Reading replacements in a minibinder against UPF0102 protein EYG84_03000

The target is UPF0102 protein EYG84_03000, from Bacteria candidate phyla.

Target sequence: MKNNPQNHRQIGDIGENQAVEFLEKLGYRILQQNFCIRGGEIDIIAKDGEIFIFVEVKTRNNQSFGIPEESISPQKLKFIQRSISLYLKQRHLSEFDTDFRIDLIAIESMKELSEIRHYKNAFVFDDF

Starting minibinder: MRASDIDRANQERQREALAALVDAFRALQDEAGSPDRDLIAFYIRRGEEILADPDRPVNTSTSMPMLRFLKAVRAEIERRR

Computed backbone of the complex, before any changes:
Amino acid sequence: MKNNPQNHRQIGDIGENQAVEFLEKLGYRILQQNFCIRGGEIDIIAKDGEIFIFVEVKTRNNQSFGIPEESISPQKLKFIQRSISLYLKQRHLSEFDTDFRIDLIAIESMKELSEIRHYKNAFVFDDF
Amino acid sequence: MRASDIDRANQERQREALAALVDAFRALQDEAGSPDRDLIAFYIRRGEEILADPDRPVNTSTSMPMLRFLKAVRAEIERRR
Repeated sequence: MKNNPQNHRQIGDIGENQAVEFLEKLGYRILQQNFCIRGGEIDIIAKDGEIFIFVEVKTRNNQSFGIPEESISPQKLKFIQRSISLYLKQRHLSEFDTDFRIDLIAIESMKELSEIRHYKNAFVFDDF
Repeated sequence: MRASDIDRANQERQREALAALVDAFRALQDEAGSPDRDLIAFYIRRGEEILADPDRPVNTSTSMPMLRFLKAVRAEIERRR
């Protein structure tokens, strides 16, 4: 099946598959992709030993972006938080007793090679 | 080395947020009701314990539930006034 660069959804799916392969090479165990709830989504859920890793994947396929990959809106963080709470609750886990991180994988697609950057604990909940 | 620099910066941000959460909880200790006051004291102790160990990583699982509880306590105090 051929890639269609005209479809942003297909480009995002390719990036998510690249992120999964990257995480697996780090020794993480992939539990789920695309955990969806109303108002939120977690791209990849993995485990590093006993620590749950909730992964946001950002894909860019245009060098003209030149934009740092750090920014996530407060609204998006709120949706991620809600999604994590529900995921843990569905598995009968307390977020007070469960160790987890939220990581960012940024993928910059170049013509010949994708550059993958992995940022651990990339998001801070500091909305006081 | 570049990736490790970013991971270190993220850890500094996580630790700063945890310290701010502890301070915010201390500011609410005397205003909170009985069941909330006990959990506030627990979070202050937990946060101080983590912060006292500079080699202990601060994961999102530390600060995320604290912030949600802080907001709930503030809302409860505001409603009682």

All structures and binding effects here are computed, and only experiments could confirm them.

Problem: Tell me whether the binder replacements Asn10Phe/Leu21Pro/Leu70Met affect binding.

Solution: They seem to: predicted binding weakens greatly, and no reliable complex emerges. In helix 1, Asn10 originally hydrogen-bonds to the backbone of target Lys120, while Leu21 joins Leu70 of helix 3 against target Phe128. Proline may distort the helix, though the replacements cannot be judged separately. The starting design remains the parent sequence, the best so far, on which each mutant is built.

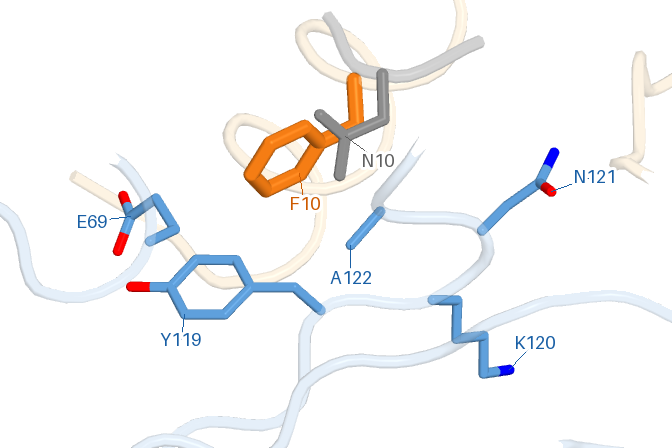
Asn10Phe near target Tyr119, Lys120 and Asn121, with the old side chain gray, the new one orange and target residues blue. Each close-up shows one of several predicted models, with close polar atoms joined by dashes; the discussion ignores those that don't recur across predictions.

Problem: In which direction does Tyr43Met/Val58Ser push binding?

Solution: Sharply downward, the prediction says, leaving the placement uncertain. Tyr43 in helix 2 rests on target Phe96, and loop residue Val58 only grazes target Asn121. These modest contacts hardly explain so large a loss.

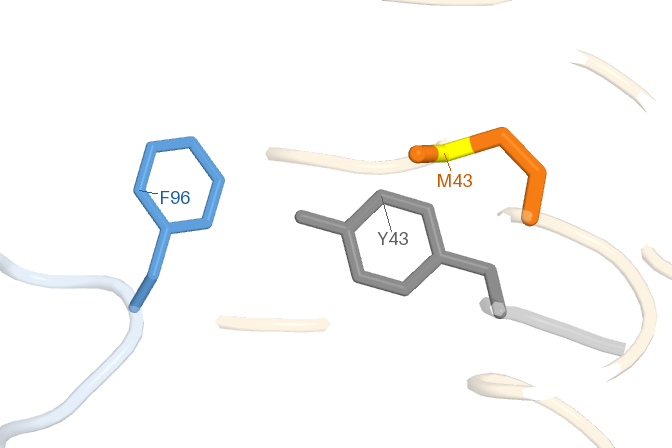
Tyr43Met beside target Phe96, overlaid on the parent's pose.

Problem: Does Asn10Ile/Asn59Leu disrupt the binder's association with the target?

Solution: No, predicted association is strongly promoted, and this mutant becomes the parent sequence. Ile10 gives up the hydrogen bond to target Lys120 and lies against target Tyr119. In the loop, Leu59 trades hydrogen bonds to target Asp99 and Asn121 for packing on Asp99, while the binder's Val58 gains a backbone bond to that Asn121. Burying nonpolar surface may be worth more here than exposed polar bonds, which compete with water.

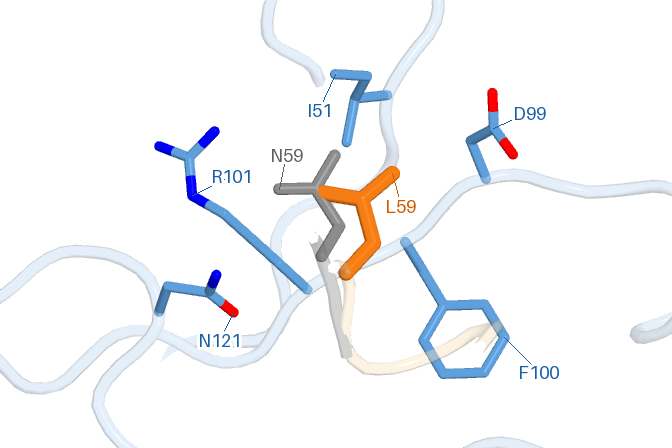
Asn59Leu with target Asp99, Arg101 and Asn121.

Problem: How would you describe the impact of Leu59Val/Pro65Phe on binding?

Solution: Very negative, most likely, with no convincing modelled complex. Valine shortens the side chain that meets target Asp99. Phenylalanine adds bulk in helix 3, where Pro65 just brushes target Phe96. Either could spoil the fit.

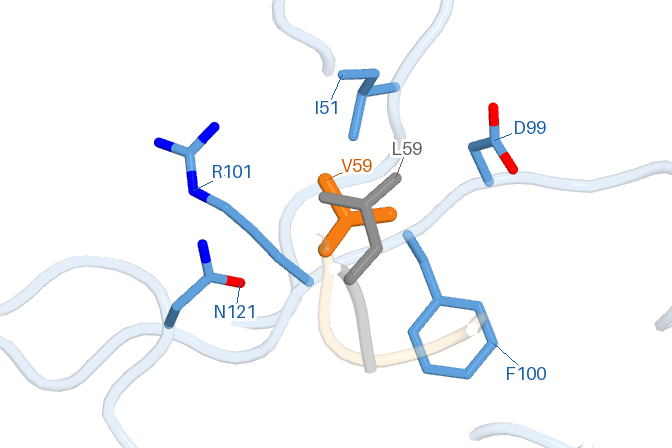
Leu59Val near target Asp99 and Arg101.

Problem: Tell me whether Val58Thr/Leu59Asp affects how the binder binds the target.

Solution: It seems to: predicted binding falls steeply, and the binder finds no dependable position. Both loop residues turn polar. Threonine could still make Val58's backbone bond to target Asn121, so a likelier cause is the negative charge placed beside target Asp99.

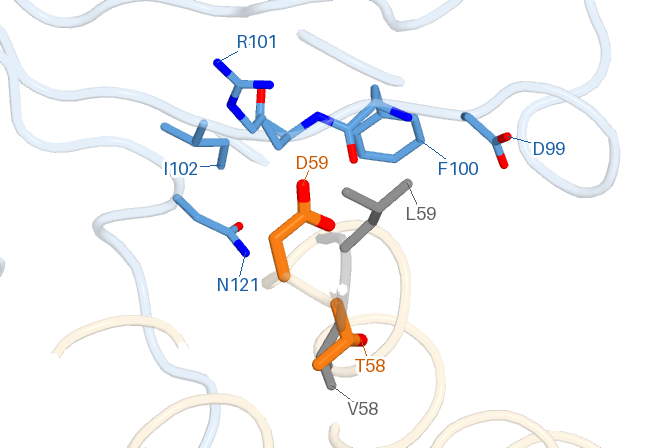
Val58Thr/Leu59Asp overlaid on the parent's pose, near target Asp99, Arg101 and Asn121.

Problem: In which direction does Asp7Gln/Ala24Leu/Leu67Thr push binding?

Solution: Upward, by prediction, and all three replacements are carried forward. In helix 1, Gln7 turns a glancing contact into packing and a hydrogen bond with target Lys120, the bond going to its backbone. Leu24 offers target Phe128 more hydrophobic surface than alanine does. Together they may outweigh helix 3's loss of Leu67 packing on target Phe125 and Phe128.

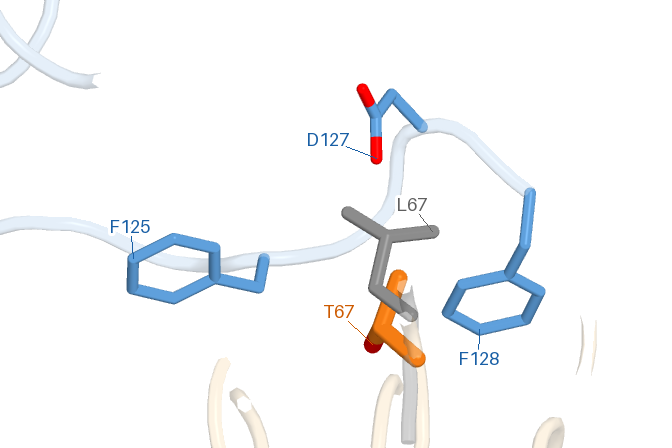
Leu67Thr with target Phe125, Asp127 and Phe128.

Problem: Does Arg13Lys/Val58Gly disrupt association?

Solution: Yes, severely in the model, which yields no trustworthy arrangement. Arg13 in helix 1 forms salt bridges with target Glu69 and Asp126, and lysine keeps the charge but has less reach. Glycine may also loosen the loop that bonds to target Asn121.

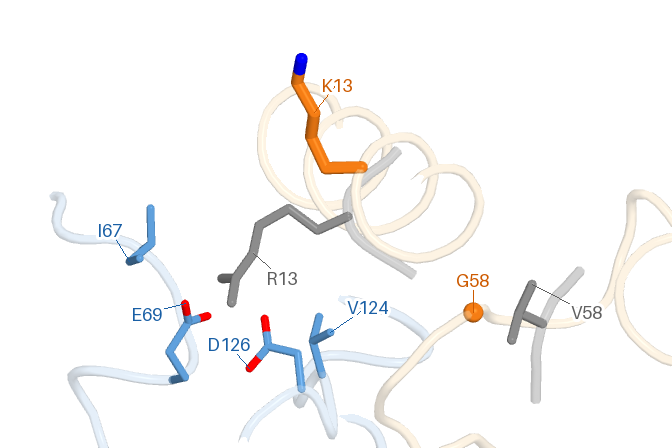
Arg13Lys/Val58Gly overlaid on the parent's pose, with target Glu69, Val124 and Asp126.

Problem: How would you describe the impact of Ile6Val/Tyr43Arg/Leu59Arg?

Solution: Strongly negative, most likely; the prediction settles on no clear complex. Valine trims a helix 1 side chain that touches target Pro68 and Tyr119, whereas Tyr43 has little contact to lose. Leu59 lies against target Asp99 and Arg101, so an arginine there might be repelled by the latter despite the nearby acid.

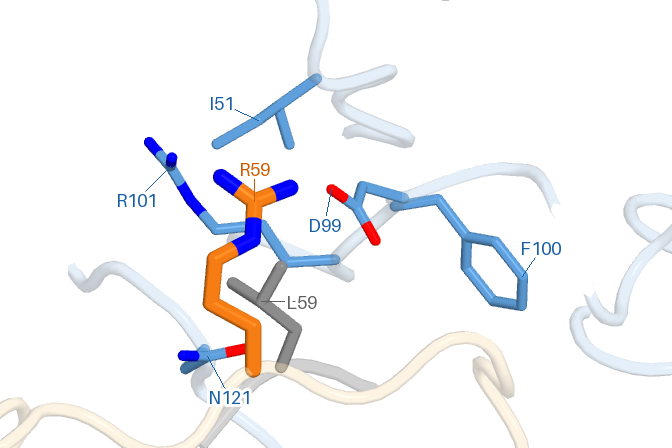
Leu59Arg overlaid on the parent's pose, beside target Asp99 and Arg101.

Problem: Tell me whether Leu21Gln/Leu59Phe affects binding.

Solution: It seems to: predicted binding weakens. Gln21 still touches target Phe128, but an amide is probably a poorer partner for that ring. Phe59 keeps target Arg101 and exchanges target Asp99 for Ile51, perhaps because its ring sits differently from leucine.

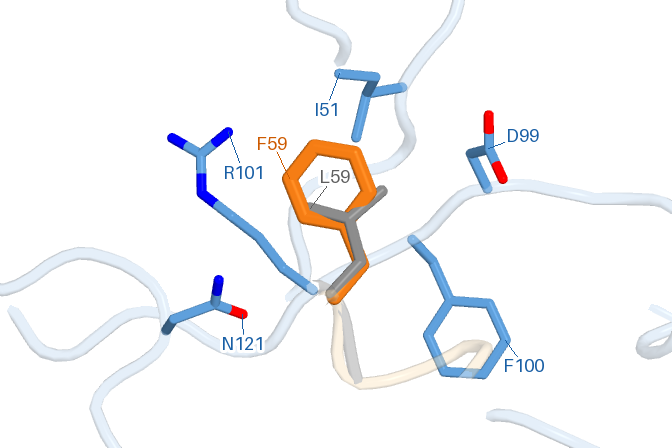
Leu59Phe with target Ile51, Asp99 and Arg101.

Problem: In which direction does Ile6Thr/Pro57Tyr/Arg74Gln push binding?

Solution: Far downward in the prediction, with no credible docking. Threonine makes the contact with target Pro68 and Tyr119 smaller and more polar, and glutamine may miss the bond from helix 3's Arg74 to the backbone of target Phe128. Pro57 has no lasting target contact but may stiffen the loop.

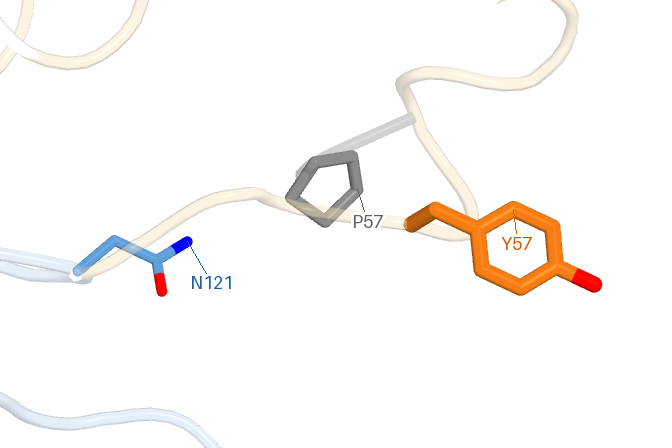
Pro57Tyr overlaid on the parent's pose, near target Asn121.

Problem: Does Ala17Ile/Ser63Ile/Met64His disrupt association?

Solution: No, predicted association is promoted, giving a new parent sequence. Two small residues with marginal contacts grow to reach the target: Ile17 in helix 1 meets target Asp126, and Ile63 in helix 3 meets target Val124. His64 keeps methionine's contacts with target Gln81, Phe100 and Phe125, adding Phe96 and a hydrogen bond to Glu95. Fuller packing plausibly helps, though no single replacement can claim the gain.

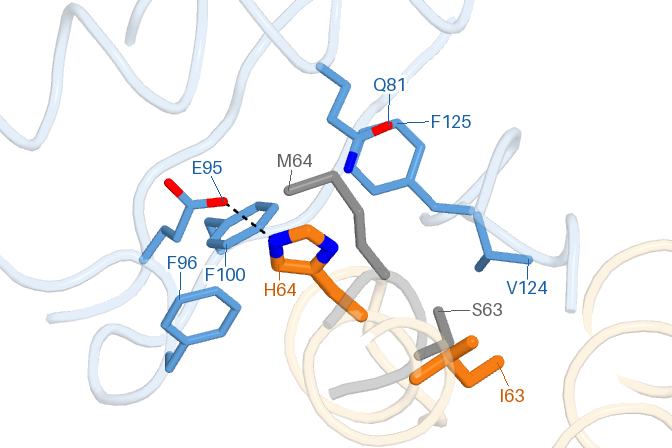
Ser63Ile/Met64His with target Glu95, Phe100, Val124 and Phe125.

Problem: How would you describe the impact of Leu21Asn/Leu24Met/Ser61Met?

Solution: Heavily negative, most likely, and the modelled binding mode is unresolved. Both leucines bordering target Phe128 are replaced, one by a short polar residue. Ser61 in helix 3 bonds to the backbone of target Phe100 through both its side chain and its own backbone. Methionine lacks the hydroxyl and may crowd this close approach.

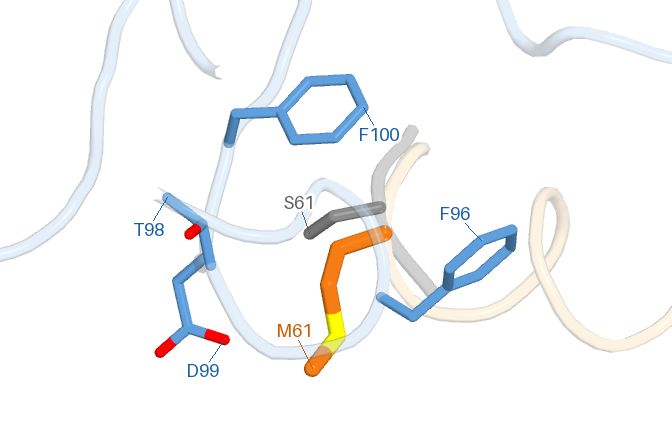
Ser61Met near target Asp99 and Phe100.

Problem: Tell me whether Ile17Thr/Leu59Ile/Leu70Val affects binding.

Solution: It doesn't appear to: the prediction hardly moves, and the parent sequence stays. Thr17 largely withdraws from target Asp126, Ile59 keeps target Arg101 while shifting from Asp99 to Asn121, and Val70 still reaches target Phe128. These changes seem tolerated, or they offset one another.

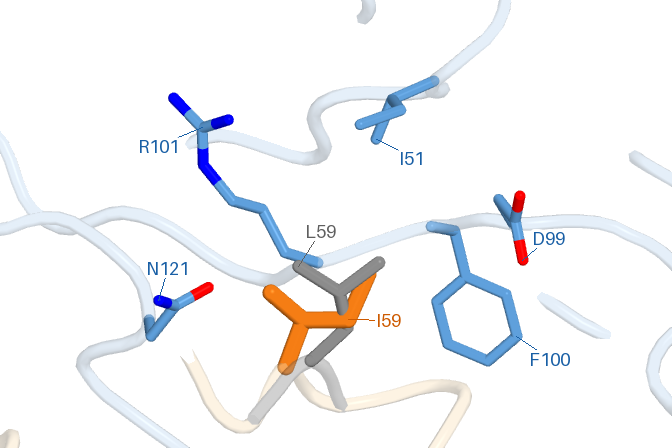
Leu59Ile with target Asp99, Arg101 and Asn121.

Problem: In which direction does Ala3Val/Leu24Ile/Pro57Glu push binding?

Solution: Nowhere; predicted binding stays about level, and the mutant is not kept. Val3, early in helix 1, touches target Arg117 and Tyr119 as alanine does, and Ile24 maintains the contact with target Phe128. Glu57 gains a salt bridge to target Lys120, but such a pair may earn little if exposed to water.

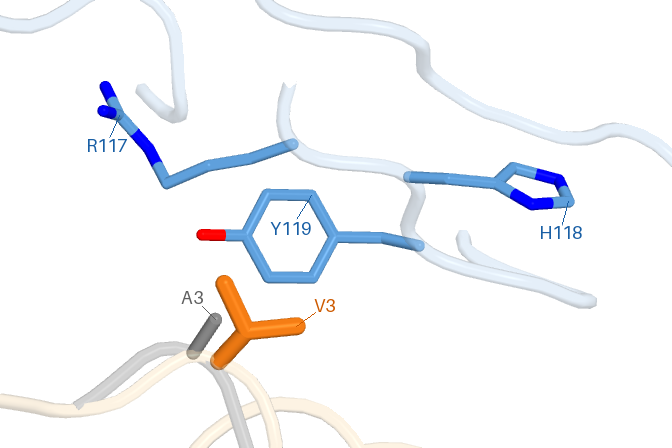
Ala3Val with target Arg117, His118 and Tyr119.

Problem: Does Gln14Asn/Pro65Arg disrupt association?

Solution: No, association is predicted to improve, and both replacements enter the parent sequence. Asn14 in helix 1 retains the bond to the backbone of target Asn121, though it loses target Val124. Arg65 touches target Phe96 as proline does, and adds hydrogen bonds to the backbone of target Phe96 and Thr98 and a salt bridge to target Asp99. This network is the likelier source of the gain, as arginine suits a cluster of oxygen atoms.

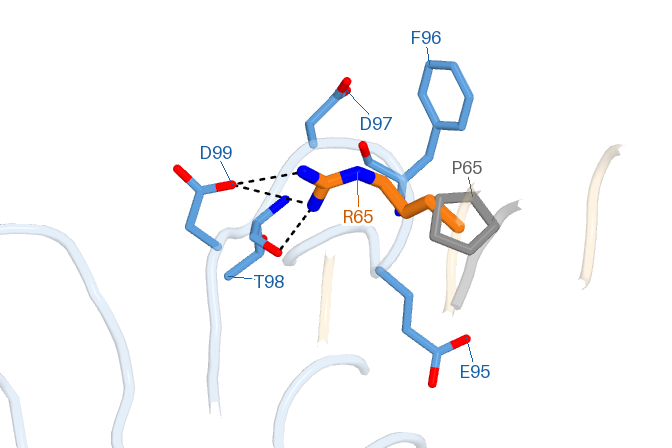
Pro65Arg with target Phe96, Thr98 and Asp99.

Problem: How would you describe the impact of Ile10Val/Thr60Phe/His64Arg?

Solution: Markedly negative, most likely, although a complex is still modelled. Val10 loses target Tyr119. At the start of helix 3, Phe60 makes hydrophobic contacts but forfeits threonine's hydrogen bonds to target Ile102, Asn121 and Phe123. Arg64 pairs with target Glu95 and Ser85 but leaves target Gln81 and Phe100. The new contacts apparently cannot repay these losses.

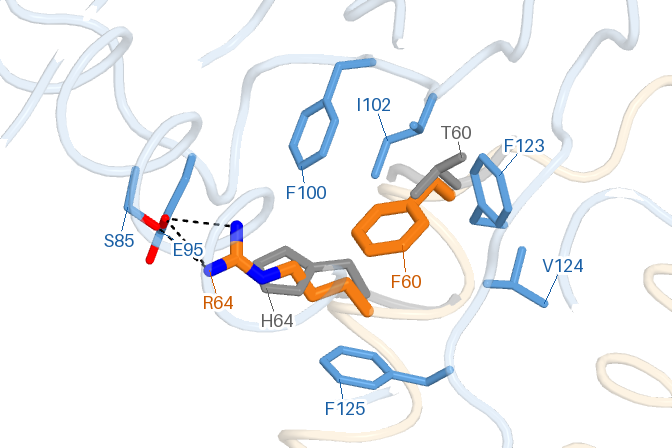
Thr60Phe/His64Arg with target Glu95, Phe100, Ile102 and Phe123.

Problem: Tell me whether Gln7Leu/Leu70Tyr affects binding.

Solution: It seems to: predicted binding weakens. Leu7 keeps target Tyr119 but cannot hydrogen-bond to the backbone of target Lys120. Tyr70 still meets target Phe128, yet its bulk may displace neighbors, since the binder's Ile17 loses that ring and its Thr60 and Thr67 lose contacts with target Phe125.

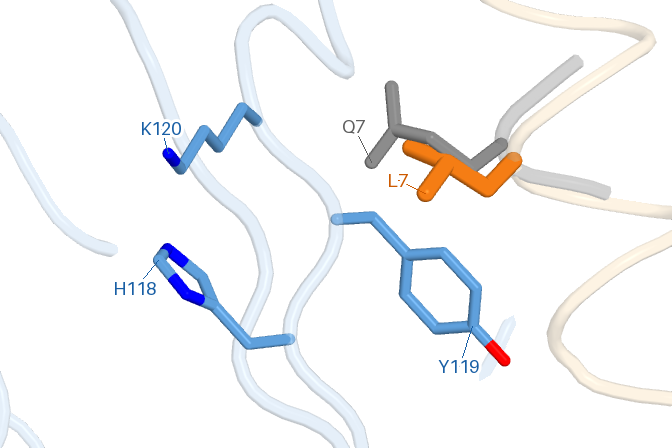
Gln7Leu with target His118, Tyr119 and Lys120.

The best design overall is the parent sequence produced by Gln14Asn/Pro65Arg. It has a confidently modelled interface and is predicted to bind far better than the start.

Final sequence: MRASDIQRAIQERNREILAALVDLFRALQDEAGSPDRDLIAFYIRRGEEILADPDRPVLTSTIHRMTRFLKAVRAEIERRR

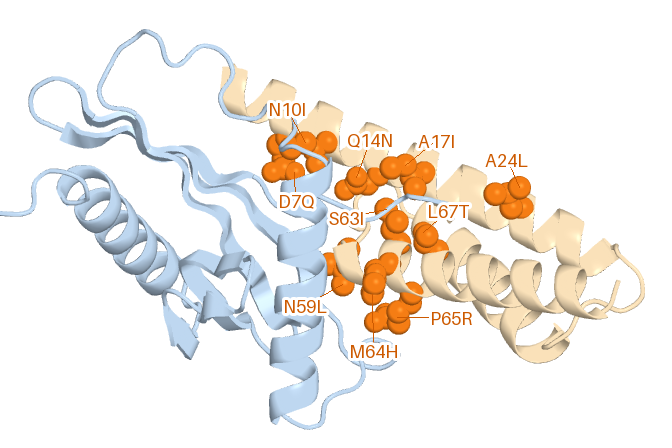
The final complex, with the target pale blue, the binder pale orange and side chains that differ from the start as orange spheres.

What does this target want? With the caution that replacements always come in groups here, the predictions favor small polar residues where the binder approaches the target's backbone: Thr60 at target Ile102 and Phe123, and Ser61 at target Phe100. They also favor amides at binder positions 7 and 14, bonding to target Lys120 and Asn121, and arginine at 65, facing target Phe96, Thr98 and Asp99.

Around these bonds, they favor aliphatic binder side chains: isoleucines at 6 and 10 against target Tyr119, Ile63 against target Val124, leucine or isoleucine at 59 against target Arg101, and leucines at 21, 24 and 70 around target Phe128. The binder's His64 suits the patch of target Gln81, Phe100 and Phe125.

On the same evidence, it seems best to avoid bulk at binder positions 60 and 61, charge at 59, smaller side chains at 6, proline or polar residues at 21, and serine, threonine or glycine in place of Val58.